A phenylalanine on a loop is the landmark of this site on TsaE, a tRNA threonylcarbamoyladenosine biosynthesis protein from Candidatus Falkowbacteria. The loop runs into a strand bearing a lysine, and acidic helices lie nearby.

Target sequence: MKIVTNSEQETLDFARKFVLELKGGEVFLLEGNLGAGKSVFVRGVAMGLGVKKNITSPTFVIMKVYDVAKHDKIKKLVHIDAYRVEADDLFQIGLEEYLNDPETVVFIEWGEKVAKDLKKYKFKTIKIEHQDNLREINIQ

Starting 67-residue minibinder: MTPRETYLRQKAAFEEILGQLRALGPDADDAIEFREIQWFEADNAPERKAALRLGLHTLRKLRKAQQ

A model of the two together, with the target as the first chain:
């Protein structure tokens, strides 16, 4: 799936609607340069799932675990920022307990850093490329 | 265990990890700062558990590097 958004608000709106594609157990590796829109995409997903807390990039906390209010199967949204850590660090903090859990959806910013270590799990990649005022979003 | 009891156990474990990091000397200063920020930003038991696990992992790595 490949789309283009013309503003941050359009990225939010797309991500909010993208929730309709979620069945539970999905793991998304977010790729893109700083400022490309990775956290904005996760915020849109969180809005669509009815997460009541504000979403910010978990740069220092590494992993945020949110309760989901608006989905029949998904109960938790896990938002990870891998920028400051290695893949081994993520497994030591307990990432594995959320991977492919049918009541959880996981989003990992800077996810290319951990893709090799996740080969035995099912995951998809969301690549966000920022060009001028446009974002190209490719979901594989 | 109640949420309060869980929090108090996690807090005590975190303070113990910080104490052991401080005992390593100045090489641990950056790690201590990051672990304290991570702890401060953790809002629930799973997030605190992640902070404790990363703190222990960091401590092990720094001890090994000082050998």
């Amino acid at each position: 799936m490949k789309i283009v958004t013309n503003s941050e608000q359009e990225t939010l709106d797309f991500a909010r609607k993208f929730v309709l594609e979620l069945k539970g157990g999905e793991v998304f590796l977010l790729e893109g340069n700083l400022g490309a829109g990775k956290s904005v995409f996760v915020r849109g997903v969180a809005m669509g799932l009815g997460v009541k807390k504000n979403i910010t990039s978990p740069t220092f906390v590494i992993m945020k675990v949110y309760d989901v209010a608006k989905h029949d199967k998904i109960k938790k949204l896990v938002h990870i920022d891998a920028y400051r850590v290695e893949a081994d660090d993520l497994f030591q903090i307990g990432l594995e307990e959320y991977l492919n859990d049918p009541e959880t959806v996981v989003f990992i910013e800077w996810g290319e850093k951990v893709a090799k270590d996740l080969k035995k799990y099912k995951f998809k990649t969301i690549k966000i490329e920022h060009q001028d005022n446009l974002r190209e979003i490719n979901i594989q | 265990m109640t949420p309060r009891e869980t929090y108090l156990r996690q807090k005590a474990a975190f303070e113990e990890i910080l104490g052991q990091l401080r005992a390593l000397g100045p090489d641990a200063d950056d790690a201590i700062e990051f672990r304290e920020i991570q702890w401060f930003e953790a809002d629930n038991a799973p997030e605190r558990k992640a902070a404790l696990r990363l703190g222990l992992h960091t401590l092990r790595k720094l001890r090994k590097a000082q050998q």

The binder's second helix rests on the target's Phe60 and Val61, the following loop meets Lys53, Lys64 and Val65, and the third helix lies along Asp89 and Ile93. All structures and effects on binding are computed, not measured. Every replacement is in the binder, and each candidate is compared with the working design, the best so far.

## Thr6 in the first helix

Were the binder to take on Thr6Val, the predicted result would be essentially no change in binding. Neither side chain makes steady contact with the target, and threonine stays.

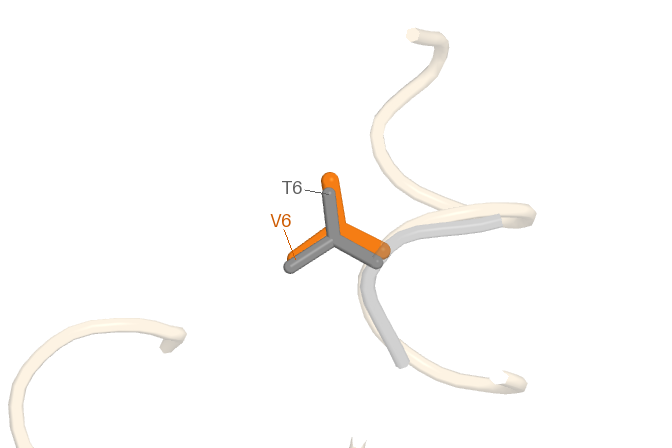
Thr6Val, with the old side chain gray and the new orange; target residues, blue in close-ups, are too distant to draw. Only one of the repeated predictions is pictured each time, with dashes for its possible hydrogen bonds; the discussion ignores those that don't recur across predictions.

## Asp29 in the second helix

When Asp29Arg is introduced, predicted binding improves greatly. Neither residue touches the target steadily, so contacts do not explain the gain, though the charge reversal might suit the target's acidic patch from a distance. Arg29 joins the working design.

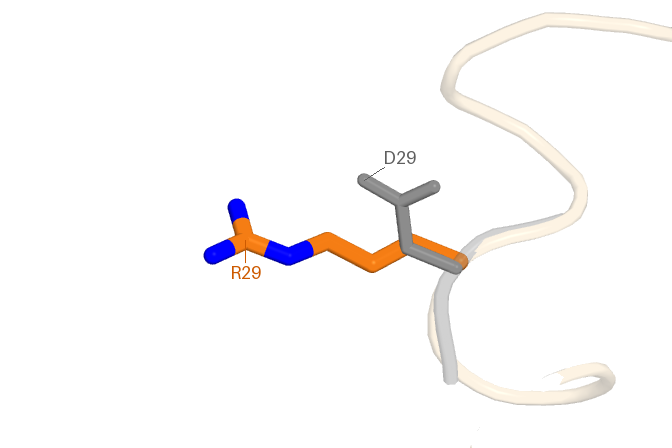
Asp29Arg, with no target residue near enough to draw.

## Glu47 in the third helix

With Glu47Asn, modelled binding deteriorates sharply. Glutamate packs on the target's Lys64 and Val65, forms a salt bridge with Lys64 and hydrogen-bonds to the Val65 backbone. The shorter, neutral asparagine holds only Val65. The binder's second helix also loses packing on Phe60 and Val61, although its Arg35 gains a hydrogen bond to the Phe60 backbone. Glutamate stays.

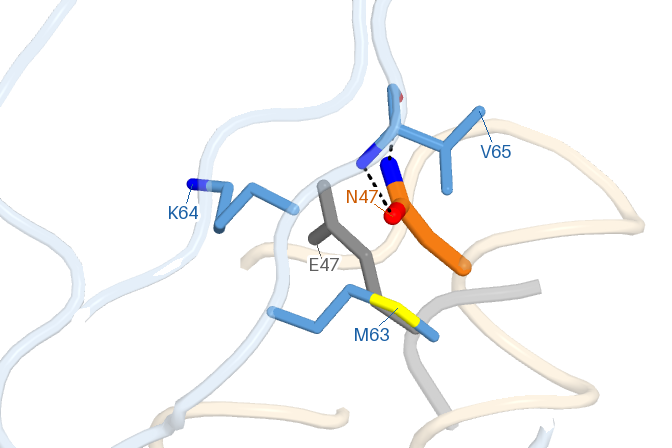
Glu47Asn beside the target's Met63, Lys64 and Val65.

## Glu41 in the second helix

Glu41Gly is predicted to strengthen binding. The backbone hydrogen bond to the target's Lys64 survives, while packing on Val61 disappears, as does that of the binder's Gln38 on Phe60. Lost contacts hardly explain a gain; perhaps glycine relieves crowding. Gly41 is carried forward.

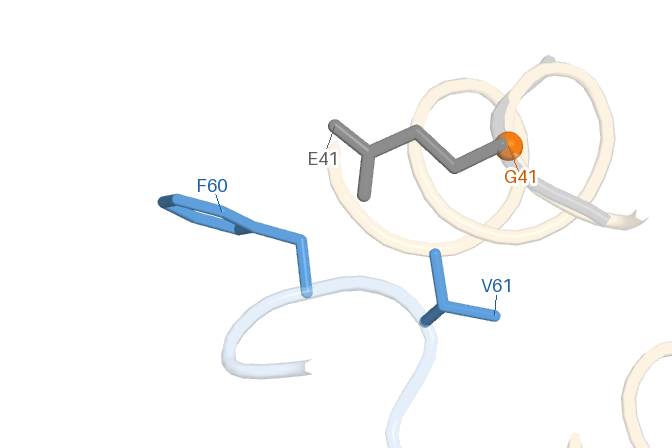
Glu41Gly beside the target's Phe60 and Val61.

## Leu54 in the third helix

For Leu54Tyr, the computation gives weaker binding. Tyrosine keeps leucine's packing on the target's Asp89 and Ile93 and adds Val85, while the binder's Lys49 gains a salt bridge to Glu97. However, its Arg53 and His57 lose hydrogen bonds to the Ile93 backbone and Asp88, respectively, suggesting that the ring displaces the helix. Leucine stays.

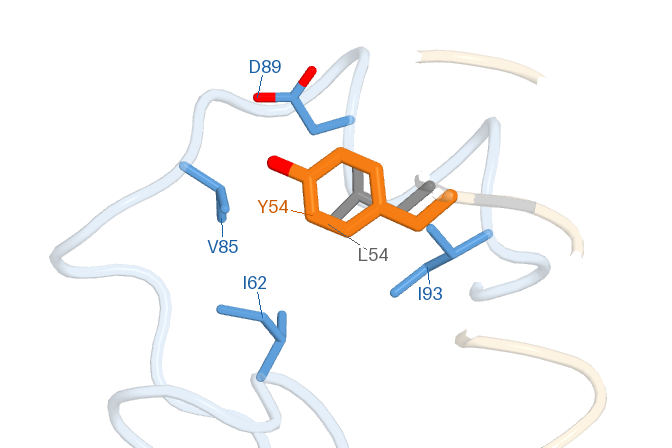
Leu54Tyr among the target's Ile62, Val85, Asp89 and Ile93.

## Leu52 in the third helix

Swap in Leu52Val and the binder is expected to bind far more weakly, with no reliable pose. Leucine has no steady target contact, so the cause may be internal: β-branched valine suits helices less well. Leucine is retained.

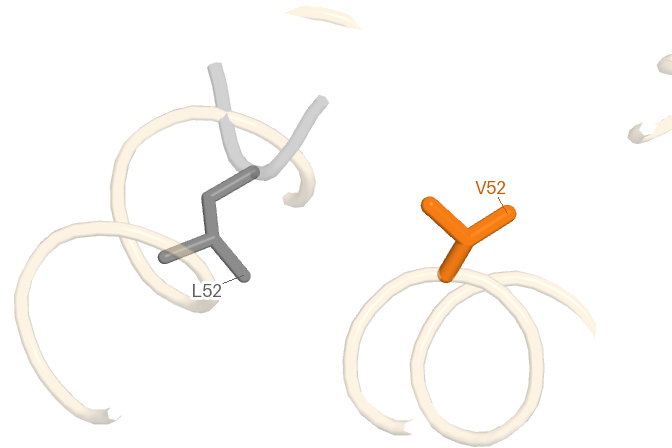
Leu52Val laid onto the earlier pose, with no target residue near enough to draw.

## Gly41 in the second helix

Were the binder to take on Gly41Asn, the result would be a large predicted loss of binding. The backbone hydrogen bond to the target's Lys64 persists, so contacts offer no explanation. Since glycine also outperforms glutamate, there may be little room here. Glycine remains.

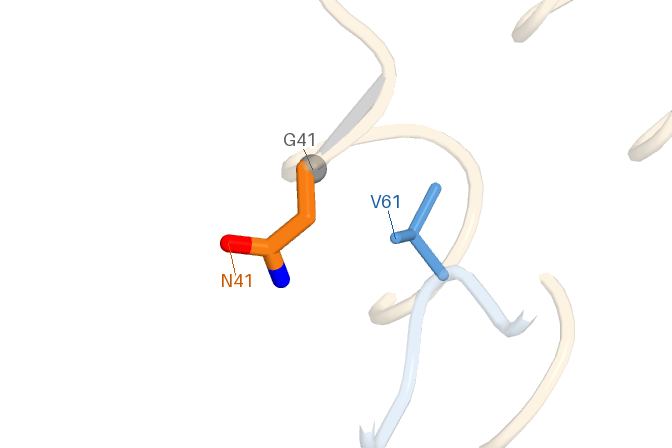
Gly41Asn beside the target's Val61.

## Asn44 in the loop

When Asn44Thr is introduced, predicted binding declines steeply. Asparagine hydrogen-bonds to the target's Val65 backbone, whereas threonine only grazes Lys53 and Val65, its hydroxyl apparently no substitute for the amide. Asparagine stays.

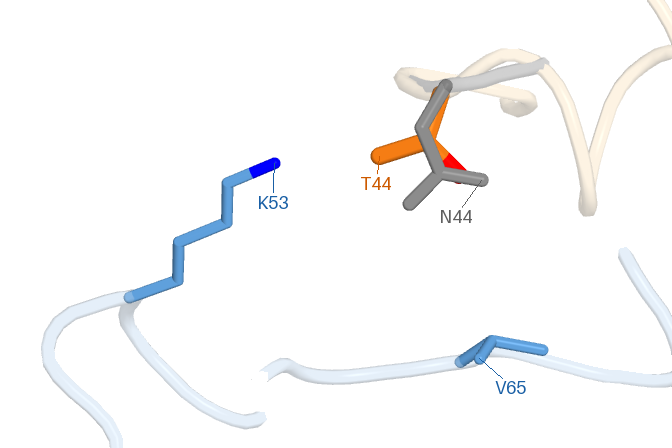
Asn44Thr beside the target's Lys53 and Val65.

## Thr6 revisited

With Thr6Val, now alongside Arg29 and Gly41, modelled binding is about the same. The position still lacks steady target contact, and threonine is kept.

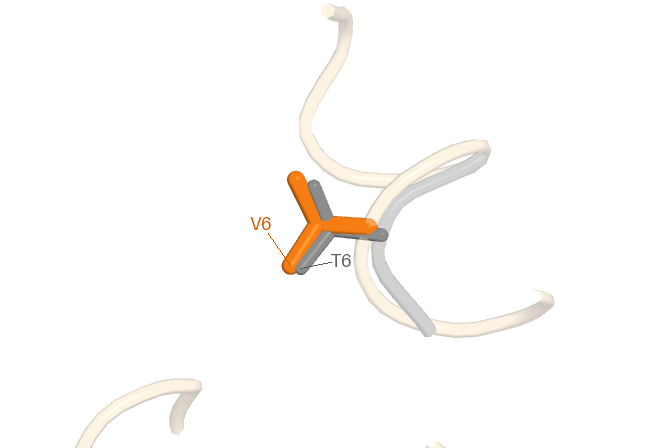
Thr6Val, with no target residue near enough to draw.

## Phe34 in the second helix

Phe34Ala is predicted to weaken binding greatly. The ring packs on the target's Phe60 and Arg84, flat partners well suited to an aromatic group. With only a methyl in its place, no dependable pose emerges. Phenylalanine stays.

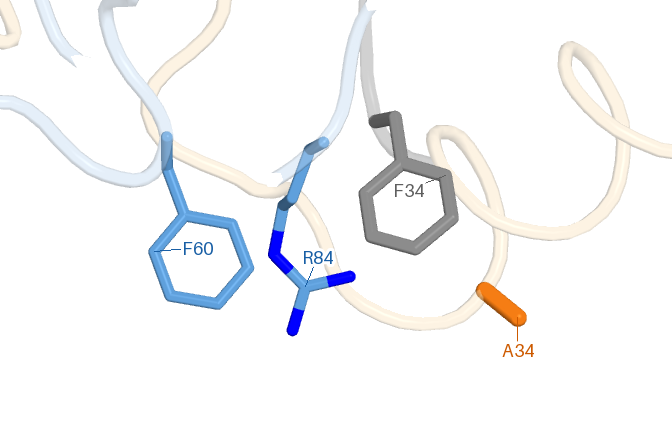
Phe34Ala laid onto the earlier pose, beside the target's Phe60 and Arg84.

## Tyrosine at position 47

For Glu47Tyr, the computation gives much weaker binding. The complex cannot be modelled with confidence; presumably a bulky, neutral ring cannot reproduce glutamate's hold on the target's Lys64 and Val65. The candidate is dropped.

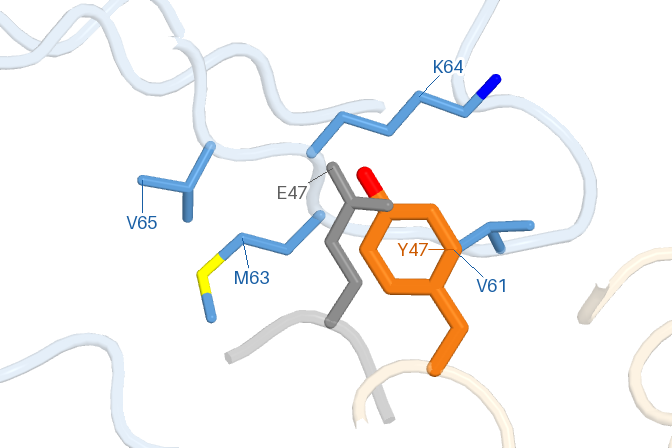
Glu47Tyr near the target's Val61, Met63, Lys64 and Val65.

## Arginine at position 44

Swap in Asn44Arg and the binder is expected to be far weaker, its placement uncertain. Arginine is probably too long to replace asparagine's bond to the target's Val65 backbone, and it brings positive charge near Lys53. Asparagine is retained.

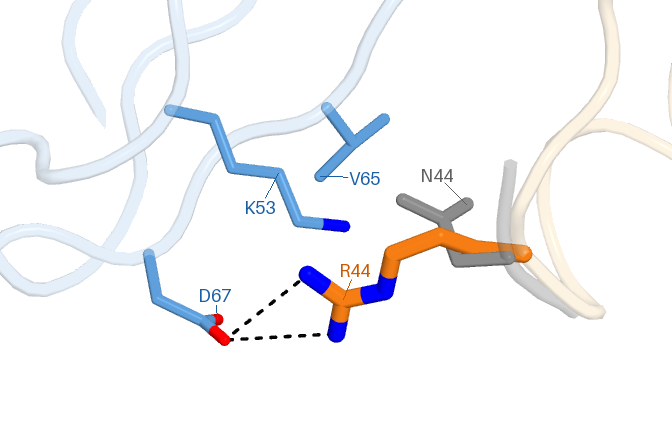
Asn44Arg near the target's Lys53, Val65 and Asp67.

## Arginine at position 34

Were the binder to take on Phe34Arg, the result would be a large predicted loss. Arginine leaves the target's Phe60 and merely brushes the like-charged Arg84. The binder's Gln38 releases Val61 for the Phe60 backbone, and its Arg53 and Lys61 gain contacts with Gln92 and Asp88, respectively. These apparently cannot make up for the ring, which stays.

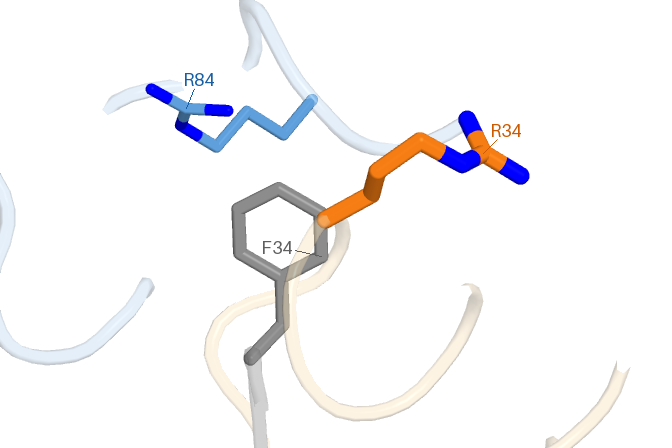
Phe34Arg beside the target's Arg84, with the old binder laid onto the new pose.

## Tryptophan at position 44

When Asn44Trp is introduced, predicted binding falls sharply and no credible pose remains. Like threonine and arginine, the indole seems unable to stand in for a compact amide at the target's Val65 backbone. The working design is unchanged.

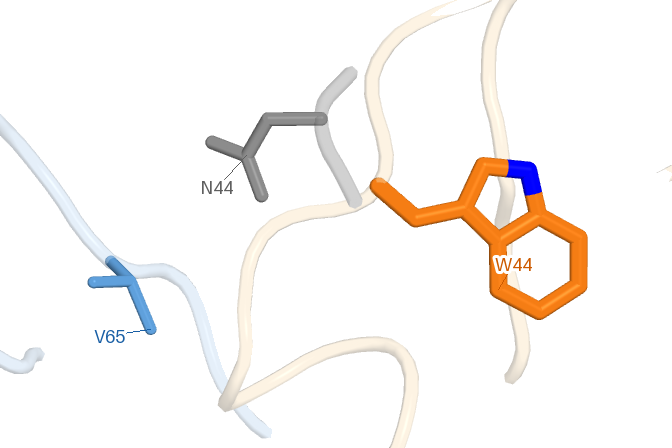
Asn44Trp laid onto the earlier pose, beside the target's Val65.

## Lys61 in the third helix

With Lys61Gly, modelled binding deteriorates. Lysine's salt bridge to the target's Asp89 disappears, and glycine makes no steady contact. It may also loosen the helix. Lysine stays.

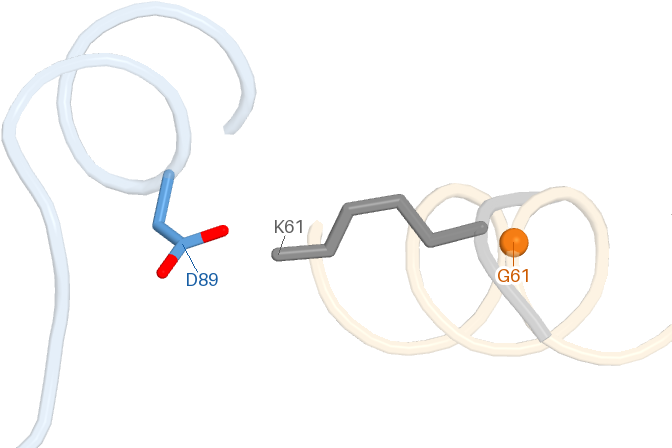
Lys61Gly beside the target's Asp89.

## Arg35 in the second helix

Arg35Phe is predicted to strengthen binding. Neither residue contacts the target steadily, but the binder's Phe34 gains packing on Ile62 and Val85, its Gln38 trades a hydrogen bond to the Val61 backbone for one to that of Phe60, and its Leu54 leaves Asp89. The benefit plausibly comes from reseating the helix against nonpolar surface. Phe35 is carried forward.

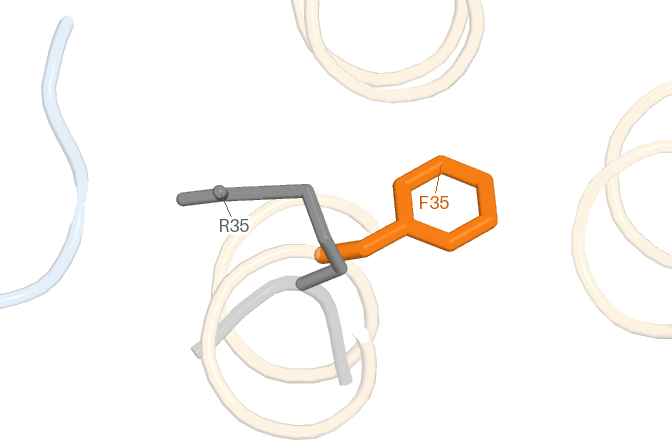
Arg35Phe, with no target residue near enough to draw.

## Aspartate at position 47

For Glu47Asp, the computation gives much weaker binding. Aspartate keeps the packing and salt bridge with the target's Lys64 and the hydrogen bond to the Val65 backbone, losing only packing on Val65. That seems little for so large a drop; the shorter chain may strain the remaining contacts. Glutamate stays.

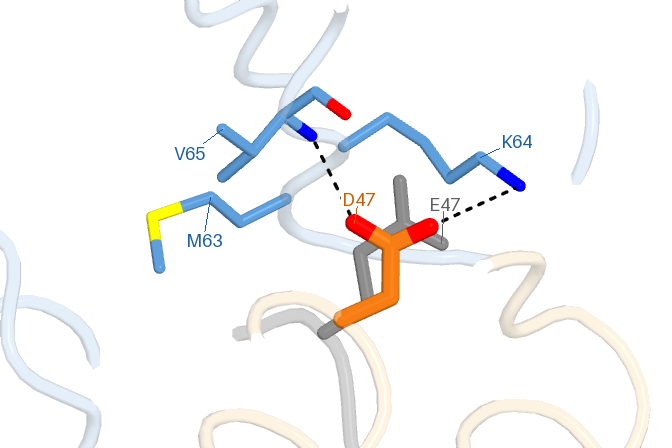
Glu47Asp beside the target's Met63, Lys64 and Val65.

## Alanine at position 47

Swap in Glu47Ala and the binder is expected to be far weaker. Alanine gives up the target's Lys64 and Val65 and only skims Met63, while the binder's Gly41 and Asp43 also lose their bonds to Lys64. Glutamate, which is kept, appears to organize this region through both charge and reach.

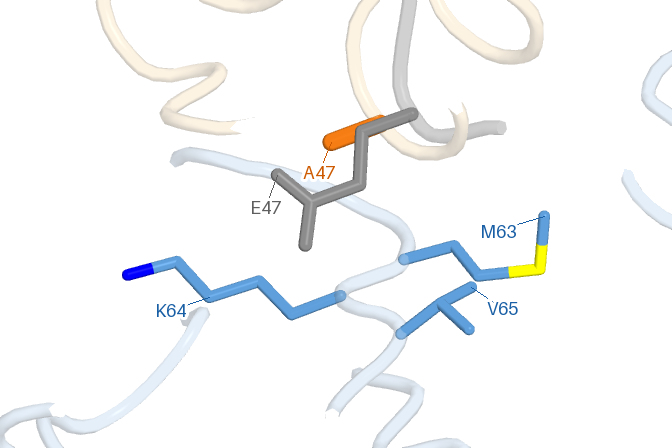
Glu47Ala beside the target's Met63, Lys64 and Val65.

## Gln38 in the second helix

Were the binder to take on Gln38Leu, the result would be a large predicted loss. Leucine still packs on the target's Val61 and Ile62 but cannot make glutamine's hydrogen bonds to the Phe60 and Ile62 backbone, probably leaving polar groups unpaired. The binder's Phe34 also loses Val85, and its Leu54 shifts from Ile62 to Asp89. Glutamine stays.

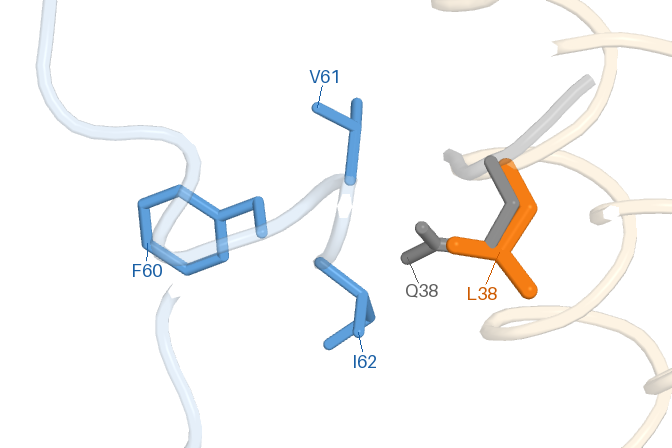
Gln38Leu beside the target's Phe60, Val61 and Ile62.

## What the target favors

The best design carries Asp29Arg + Arg35Phe + Glu41Gly and is predicted to bind far better than the starting one, with a confidently modelled interface.

Final sequence: MTPRETYLRQKAAFEEILGQLRALGPDARDAIEFFEIQWFGADNAPERKAALRLGLHTLRKLRKAQQ

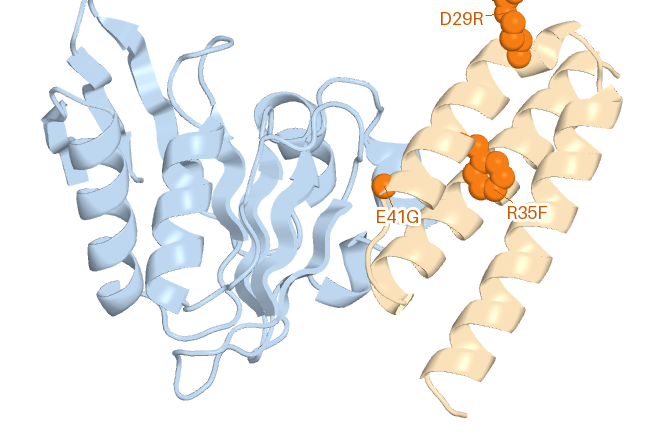
The final complex, target pale blue and binder pale orange, with side chains that differ from the start as orange spheres.

The predictions favor a binder that pairs with the target's exposed backbone through polar side chains of exact length: Gln38 for Phe60 and Ile62, and Asn44 and Glu47 for Val65. The target's Lys64 gathers salt bridges from Asp43 and Glu47 and a backbone hydrogen bond from position 41, where glycine does best of the residues tried.

Nearby, the models favor the binder's aromatic Phe34 against Ile62, Arg84 and Val85, its aliphatic Leu54 against Ile62 and Ile93, and its positive Lys61 opposite Asp89. The binder's Ile37 covers Phe60 and its His57 bonds to Asp88 and Asp89, though neither is tested by replacement. Away from direct contact, Arg29, Phe35 and Leu52 are preferred.

The predictions argue against shortening or neutralizing Glu47, exchanging the amides at 38 and 44, removing the ring at 34, and adding bulk at 41 or 54.